The target is an RNA methyltransferase from Desertihabitans, possibly a single domain of it.

Target sequence: MEELEDRVRATLAGHEDVREVRMFGYRCFMVGEKLRVGVGGAGGLLVRTGPERYQEALGWPGARPALMKDRPMPGWVDVDAATLGTVEALRRWVGLSLEQ

Starting nanobody sequence: EVQLVESGGGLVQPGGSLRLSCAASGRTFSIKYVGWFRQAPGQEREFVALISLGGGYTDYSDSAKGRFTISRDNAKNTVYLQMNSLKPEDTGVYFCAASEEDILSIDYWGQGTQVTVSS

Backbone model:
């Protein structure tokens, strides 16, 4: 979604080395040469949680396991667009991805 | 630590073919996936093709399907991208990428090789 993409760009504006990559239907944002978050065509957010915070993140509103070929990818969550309406919700998810 | 070096780029006419190579060195046994991405001037880097090194799995972007083939030579630690029926929109820098974990956790990038498709 164009609006969420711009919001993610704004959230990352203070970071150097941000690079965007298109893959698997997502516009992904790399920081420090690592993929951190991706914005899907349906407006959801793919988020890197890392192994230590994966189970915690699955408990946050709108989160579910991210899938590759129908298998969970531990360390990655998909977040429903409906739960990303506030600046605070988005910053929390993006912030989590940056801690990894 | 792994290093990736791309080669095989160049200038080709529309309809032509090129074969790109990605040679890996270092701790190559830790690599599970190798992929190709490309970036045209003023555009985001985008996924082109992916191969798993152990599972026989390949995947392609919609623009690559039917024209590009990713393959591997285990003896040479090299992954290839055969590009046929090239179009001007395929112009860009092609990057090799490798992952030790999953297809999203890219750990290594090459420096890129230029492909230009122009009449």
């Amino acid at each position: 979604m164009e609006e969420l993409e711009d919001r993610v760009r704004a959230t990352l504006a203070g970071h150097e080395d941000v690079r965007e990559v298109r893959m698997f239907g997502y516009r992904c944002f790399m920081v420090g040469e690592k993929l951190r978050v991706g914005v899907g065509g349906a407006g959801g957010l793919l988020v890197r949680t890392g192994p230590e915070r994966y189970q915690e993140a699955l408990g946050w509103p709108g989160a579910r396991p991210a899938l590759m070929k129908d298998r969970p990818m531990p360390g990655w969550v998909d977040v429903d667009a409906a739960t990303l309406g506030t600046v605070e919700a988005l910053r929390r998810w993006v912030g989590l991805s940056l801690e990894q | 630590e792994v290093q990736l070096v791309e080669s095989g780029g160049g200038l080709v006419q529309p309809g032509g073919s090129l074969r790109l190579s990605c040679a890996a060195s270092g701790r190559t046994f830790s690599i599970k996936y190798v992929g190709w991405f490309r970036q045209a001037p003023g555009q985001e880097r985008e996924f082109v093709a992916l191969i798993s090194l152990g599972g026989g799995y390949t995947d392609y972007s919609d623009s690559a399907k039917g024209r590009f083939t990713i393959s591997r030579d285990n003896a040479k630690n090299t992954v290839y991208l055969q590009m046929n029926s090239l179009k001007p929109e395929d112009t860009g820098v092609y990057f090799c990428a490798a992952s030790e974990e999953d297809i999203l956790s890219i750990d290594y990038w090459g420096q890129g090789t230029q492909v230009t498709v122009s009449s």

All structures and binding changes here are a computational model's predictions, not measurements.

Problem: Should we worry that S52K and G54F might wreck binding?

Solution: Yes, binding is predicted to worsen. Neither Ser52 nor Gly54, in the binder's CDR2 loop, touches the target steadily, and the mutant cannot be placed reliably, so contacts do not explain the loss. The starting design remains our reference.

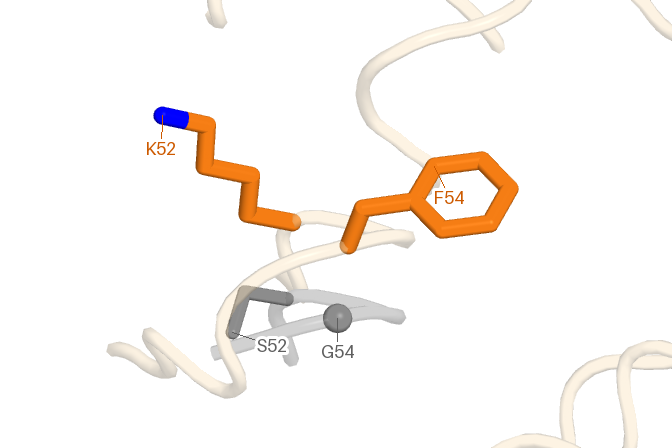
S52K and G54F, with old side chains gray and new ones orange; target residues, blue elsewhere, are too distant to draw. Each close-up shows one of several predicted models, with close polar atoms joined by dashes; some don't hold up in repeat predictions, and the text doesn't count them.

Problem: What is the verdict on L104F with S105D?

Solution: Unfavourable, with far weaker predicted binding. In the binder's CDR3, Leu104 rests against target Phe24, Met73 and Trp76, while Ser105 grazes target Arg48 and Trp76. The mutant has no dependable bound structure; the rigid ring, the new charge or both could be responsible.

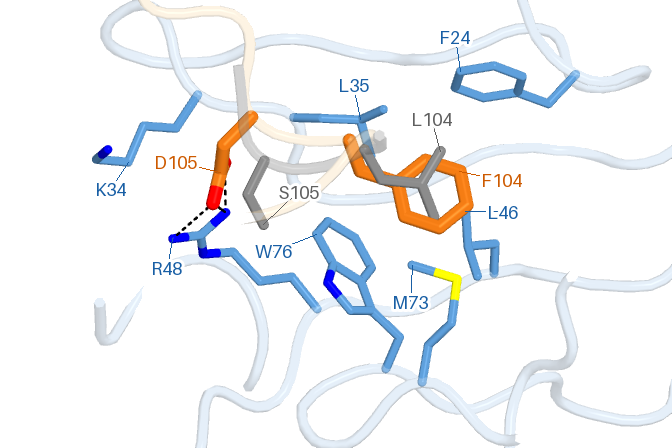
L104F and S105D near target Phe24, Arg48, Met73 and Trp76.

Problem: Is L104R bad news for binding?

Solution: Yes, modelled binding suffers greatly, and no convincing complex emerges. This change stands alone, suggesting that the greasy patch of target Phe24, Met73 and Trp76 suits leucine but cannot compensate for burying arginine's charge.

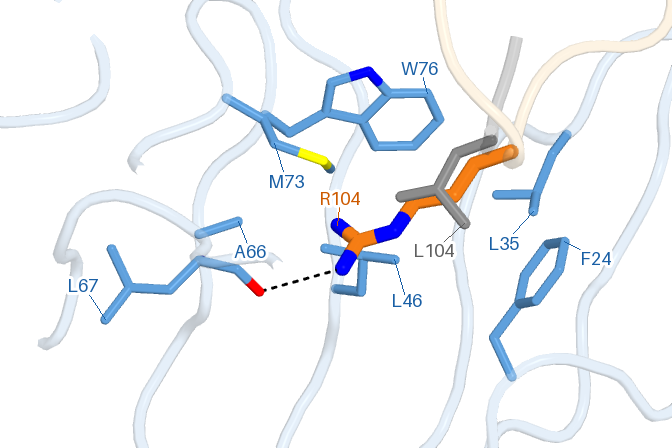
L104R among target Phe24, Leu46, Met73 and Trp76.

Problem: What would you expect from I103V with S105N?

Solution: Expect much weaker binding. The binder's Ile103, in CDR3, lies against target Phe24 and Met68. Valine may be too short there, or asparagine may fit poorly beside target Trp76, but the mutant's placement is uncertain and we cannot separate the changes.

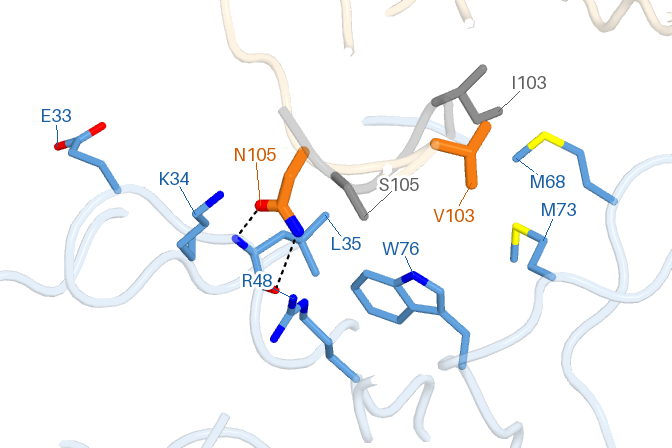
I103V and S105N near target Arg48, Met68, Met73 and Trp76.

Problem: Would L53W with I106L be worth keeping?

Solution: Yes, predicted binding improves greatly, and this mutant becomes the reference. Binder position 53, in CDR2, makes no lasting contact before or after. In CDR3, Ile106 only brushes target Glu33, whereas Leu106 settles against target Met23. The binder's Asp107 also gains packing against target Lys34 and a salt bridge to target Arg48. Leucine's different branching may reseat the loop, though Trp53 could contribute indirectly.

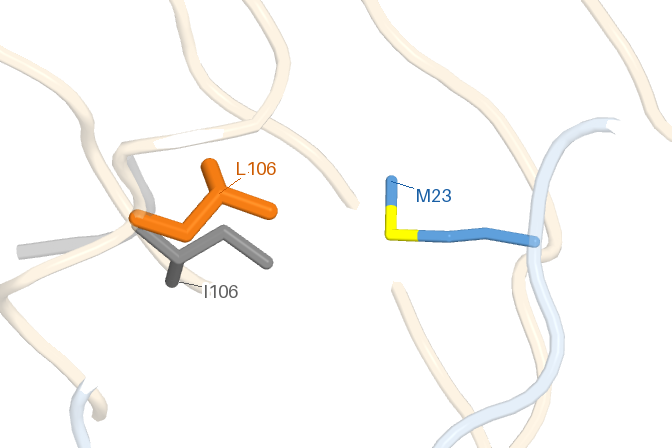
I106L beside target Met23.

Problem: Should we fear for binding with G54R and G56S?

Solution: No, predicted binding is about the same, so the reference stays. Both CDR2 positions lack steady target contact before and after. The binder's framework Glu46 gains packing and a salt bridge with target Arg22, without evident benefit.

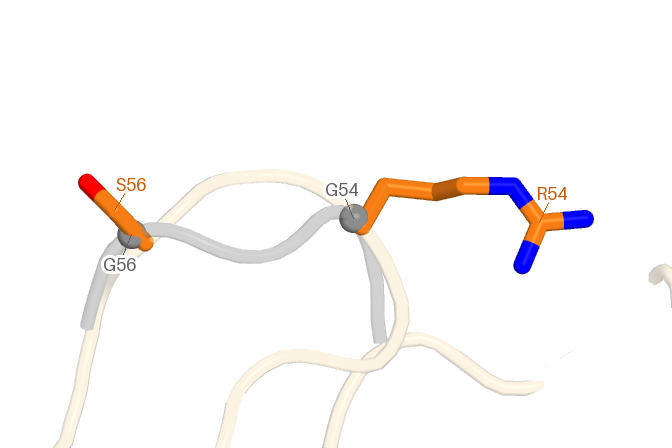
G54R and G56S, with no target residue near enough to draw.

Problem: How would you judge L104W with L106A?

Solution: Unfavourable: computed binding is far weaker, with no trustworthy placement. In the reference, binder Leu104 nestles among target Met23, Phe24, Leu46, Met68, Met73 and Trp76. Tryptophan may overfill this hydrophobic pocket, while alanine may fall short of target Met23.

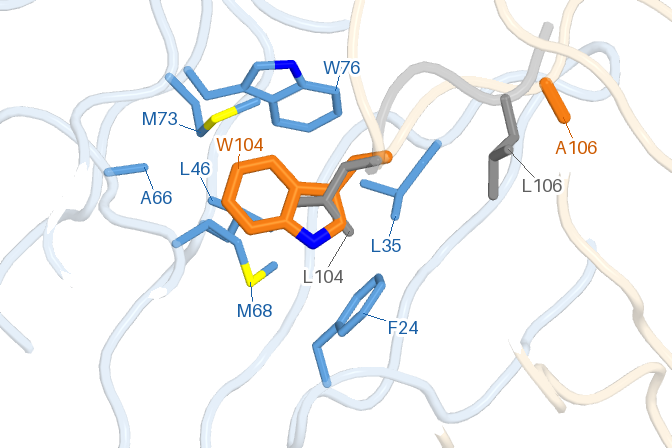
L104W and L106A with target Phe24, Leu46, Met68, Met73 and Trp76.

Problem: Does G56D spell trouble?

Solution: No, the prediction is neutral, and the reference stands. Neither glycine nor aspartate at this CDR2 position engages the target. Binder Asp59 gains packing against target Lys69 while binder Leu106 loses target Met23, perhaps an even trade.

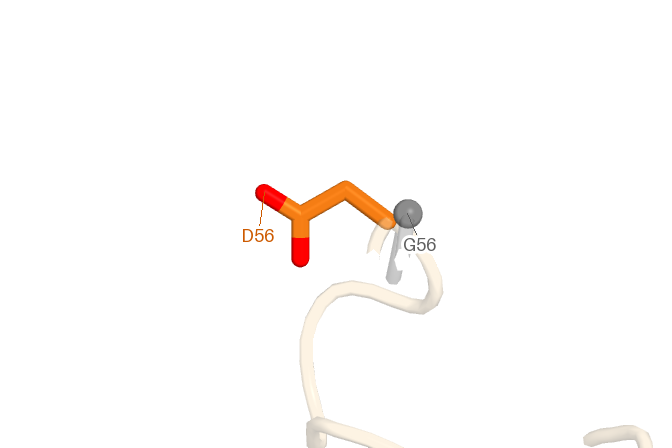
G56D, with no target residue close enough to show.

Problem: What should we expect from Y57L with S105T?

Solution: Expect roughly unchanged binding; neither change is kept. The binder's Tyr57, in CDR2, leans on target Lys69, and leucine gives up that contact, which suggests it is dispensable. At binder position 105, threonine retains a hydroxyl and the hydrogen bond that serine now makes to target Trp76.

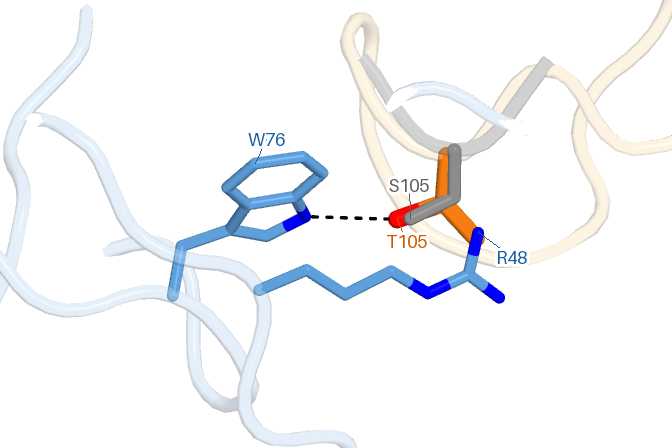
S105T beside target Arg48 and Trp76.

Problem: Are Y57H and D102P worth adopting?

Solution: No, predicted binding declines sharply. Binder Asp102, in CDR3, touches target Met73 and hydrogen-bonds to target Trp76; proline does neither, and binder His57 only skims target Lys69. Among other shifts, binder Ile103 exchanges target Phe24 for Met73. Since the previous mutant tolerates losing the tyrosine, the backbone-restricting proline is the likelier cause, though it is not tested alone.

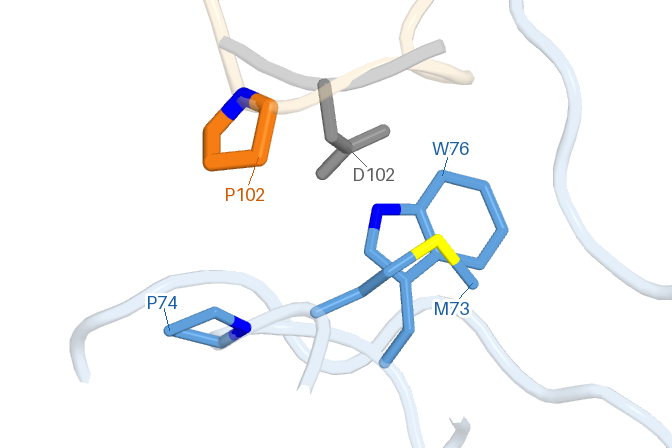
D102P beside target Met73, Pro74 and Trp76.

Problem: Should D59I with L104G worry us?

Solution: Yes, binding is predicted to be far worse, and no reliable complex forms. Isoleucine cannot reproduce the salt bridge from binder Asp59, in CDR2, to target Lys69, and glycine has no side chain to fill the target's hydrophobic pocket. Either loss could matter.

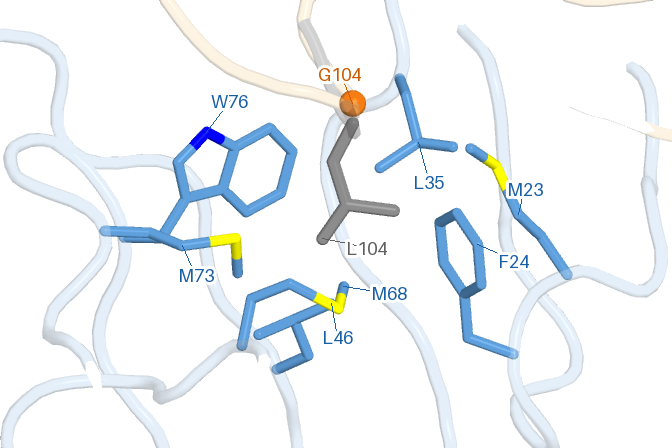
L104G among target Met23, Phe24, Leu46, Met68, Met73 and Trp76.

Problem: What is the verdict on I103Y?

Solution: Unfavourable, with weaker modelled binding. Tyrosine keeps isoleucine's contacts with target Phe24 and Met68 and adds Met73, but the binder's Leu104 and Leu106 both lose target Met23. The larger ring seems to gain its contact at its neighbours' expense.

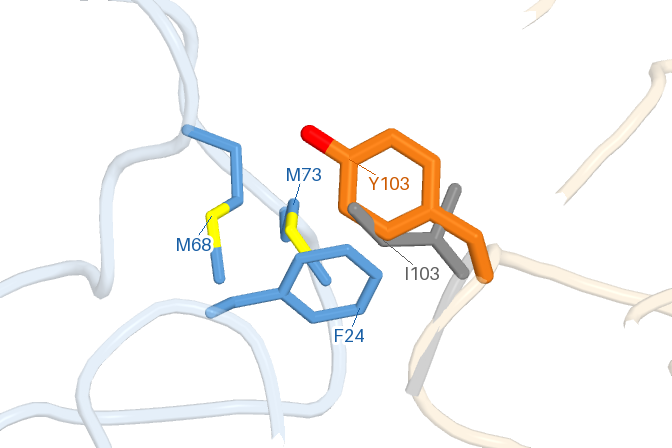
I103Y with target Phe24, Met68 and Met73.

Problem: Are L104V and D107G bad news?

Solution: Yes, predicted binding suffers badly, and the binder's position becomes uncertain. Valine is shorter than leucine and may underfill the pocket, while glycine removes the side chain that meets target Lys34 and pairs with Arg48. We cannot apportion the loss.

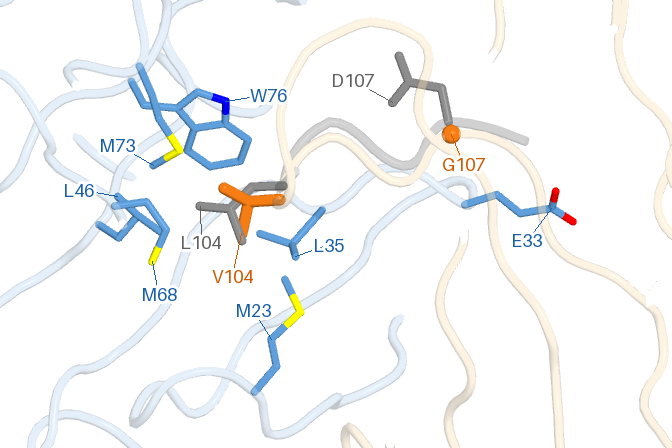
L104V and D107G near target Met23, Glu33, Leu46 and Trp76.

Problem: What would you expect from L104M?

Solution: Expect stronger binding; this mutant becomes the reference. Methionine touches the same target residues as leucine: Met23, Phe24, Leu46, Met68, Met73 and Trp76. Contacts alone therefore do not explain the gain. Plausibly, a flexible, unbranched, nonpolar chain follows the pocket's shape more closely.

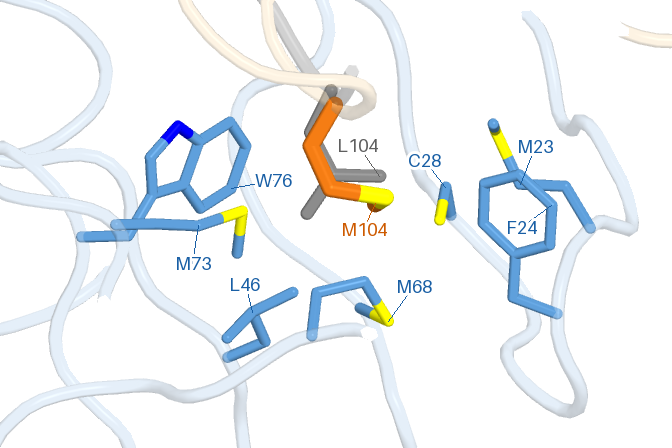
L104M among target Met23, Phe24, Leu46, Met68, Met73 and Trp76.

Problem: Would Y57F with D107E be worth keeping?

Solution: No, computed binding declines. Binder Phe57 lies against target Lys69 and Arg71, where tyrosine hardly reaches Lys69. Binder Glu107 preserves aspartate's contact with target Lys34 and salt bridge to Arg48, and adds packing against that arginine. These contacts leave the decline unexplained: touching more need not help.

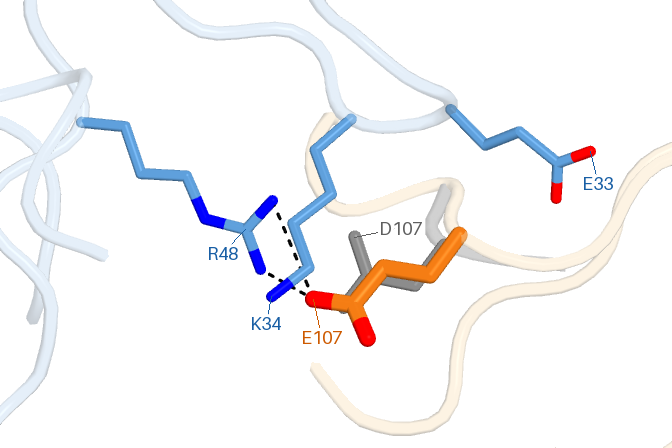
D107E near target Glu33, Lys34 and Arg48.

Problem: Is there reason to worry about L50P?

Solution: Yes, binding is predicted to weaken. Both leucine and proline at this CDR2 position merely graze target Phe24. Yet binder Arg45 loses its backbone hydrogen bond to target Glu20, and binder Met104 loses target Leu46. Proline may distort the backbone that supports these contacts.

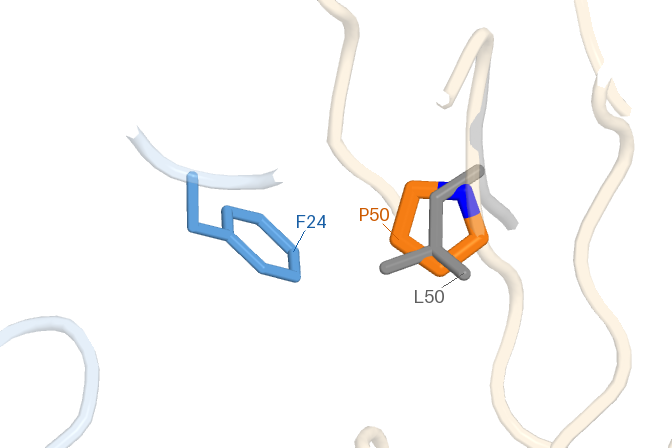
L50P beside target Phe24.

Problem: How would you judge I103M with D107Y?

Solution: Unfavourable, with much weaker predicted binding. Binder Met103 keeps target Phe24 but trades Met68 for Arg71. Binder Tyr107 still meets target Lys34 but offers Arg48 a hydrogen bond in place of a salt bridge. The binder's Trp109 also loses its hydrogen bond to the backbone of target Glu33. Altered packing and lost charge pairing may both contribute.

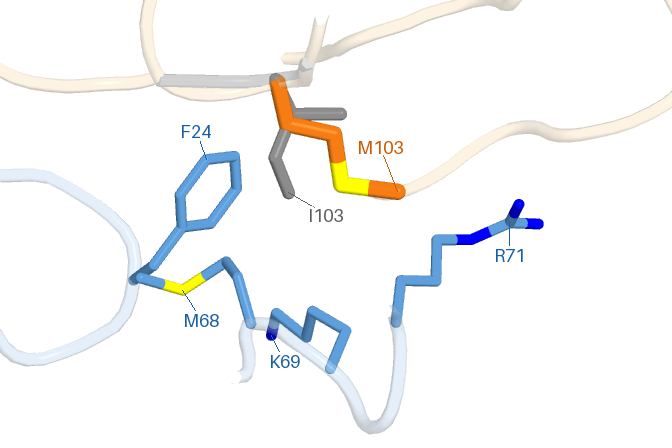
I103M with target Phe24, Met68, Lys69 and Arg71.

Problem: Is I103N bad news for binding?

Solution: Yes, modelled binding suffers greatly, and the mutant finds no credible placement. Polar asparagine is probably a poor substitute for isoleucine against the nonpolar side chains of target Phe24 and Met68.

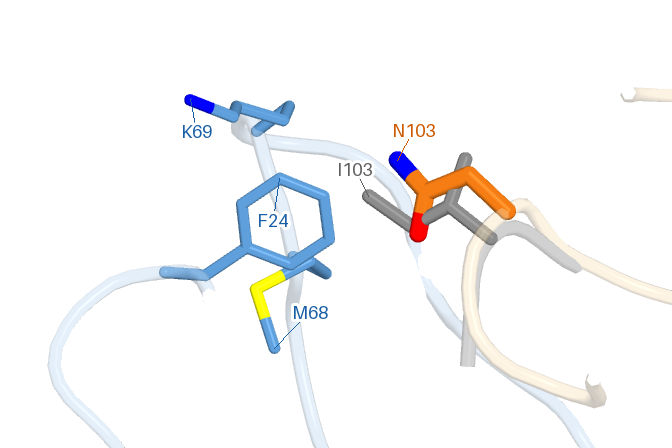
I103N laid onto the reference's pose, near target Phe24, Met68 and Lys69.

The best design overall carries L53W, I106L and L104M, and is predicted to bind far better than the start, with a confidently modelled interface.

Final sequence: EVQLVESGGGLVQPGGSLRLSCAASGRTFSIKYVGWFRQAPGQEREFVALISWGGGYTDYSDSAKGRFTISRDNAKNTVYLQMNSLKPEDTGVYFCAASEEDIMSLDYWGQGTQVTVSS

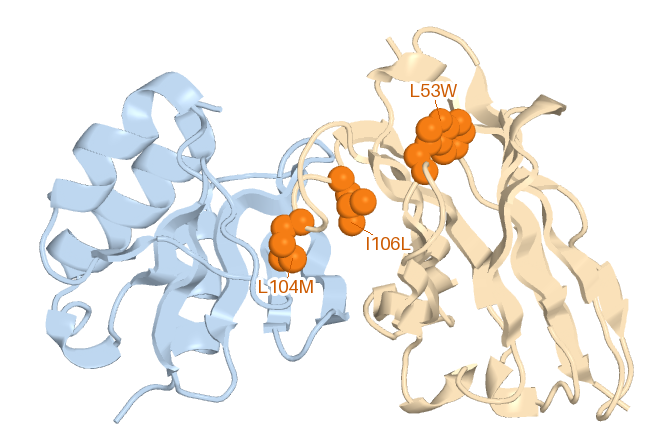
The final complex, with the target pale blue, the binder pale orange and side chains that differ from the start as orange spheres.

What, then, does this target want? The predictions favour a CDR3 that fits its hydrophobic patch closely. On the binder, that means isoleucine at 103 against target Phe24 and Met68, flexible methionine at 104 in the pocket, and leucine at 106 against target Met23, although Leu106 arrives together with Trp53. Polar binder residues surround this core: Asp102 and a small hydroxyl side chain at 105 hydrogen-bond to target Trp76, while Asp107 and CDR2's Asp59 pair with target Arg48 and Lys69, respectively.

The binder's framework supplies the rest of the modelled interface, though no mutant probes it directly. Its Arg45 and Phe47 form backbone hydrogen bonds with the target strand bearing Glu20 and Arg22. Its acidic Glu44 and Glu46 pair with target Arg22, and its aromatic Phe37, Phe47 and Trp109 cover target Val21, Met23, Phe24 and Met30 between them.

The predictions disfavour arginine at binder position 104, asparagine or tyrosine at 103, and proline at 50. Less certainly, because the changes come in pairs, they argue against aromatic or small residues at 104, proline at 102 and replacing Asp107. Changes at binder positions 54, 56 and 57 bring no predicted gain in the mutants tried.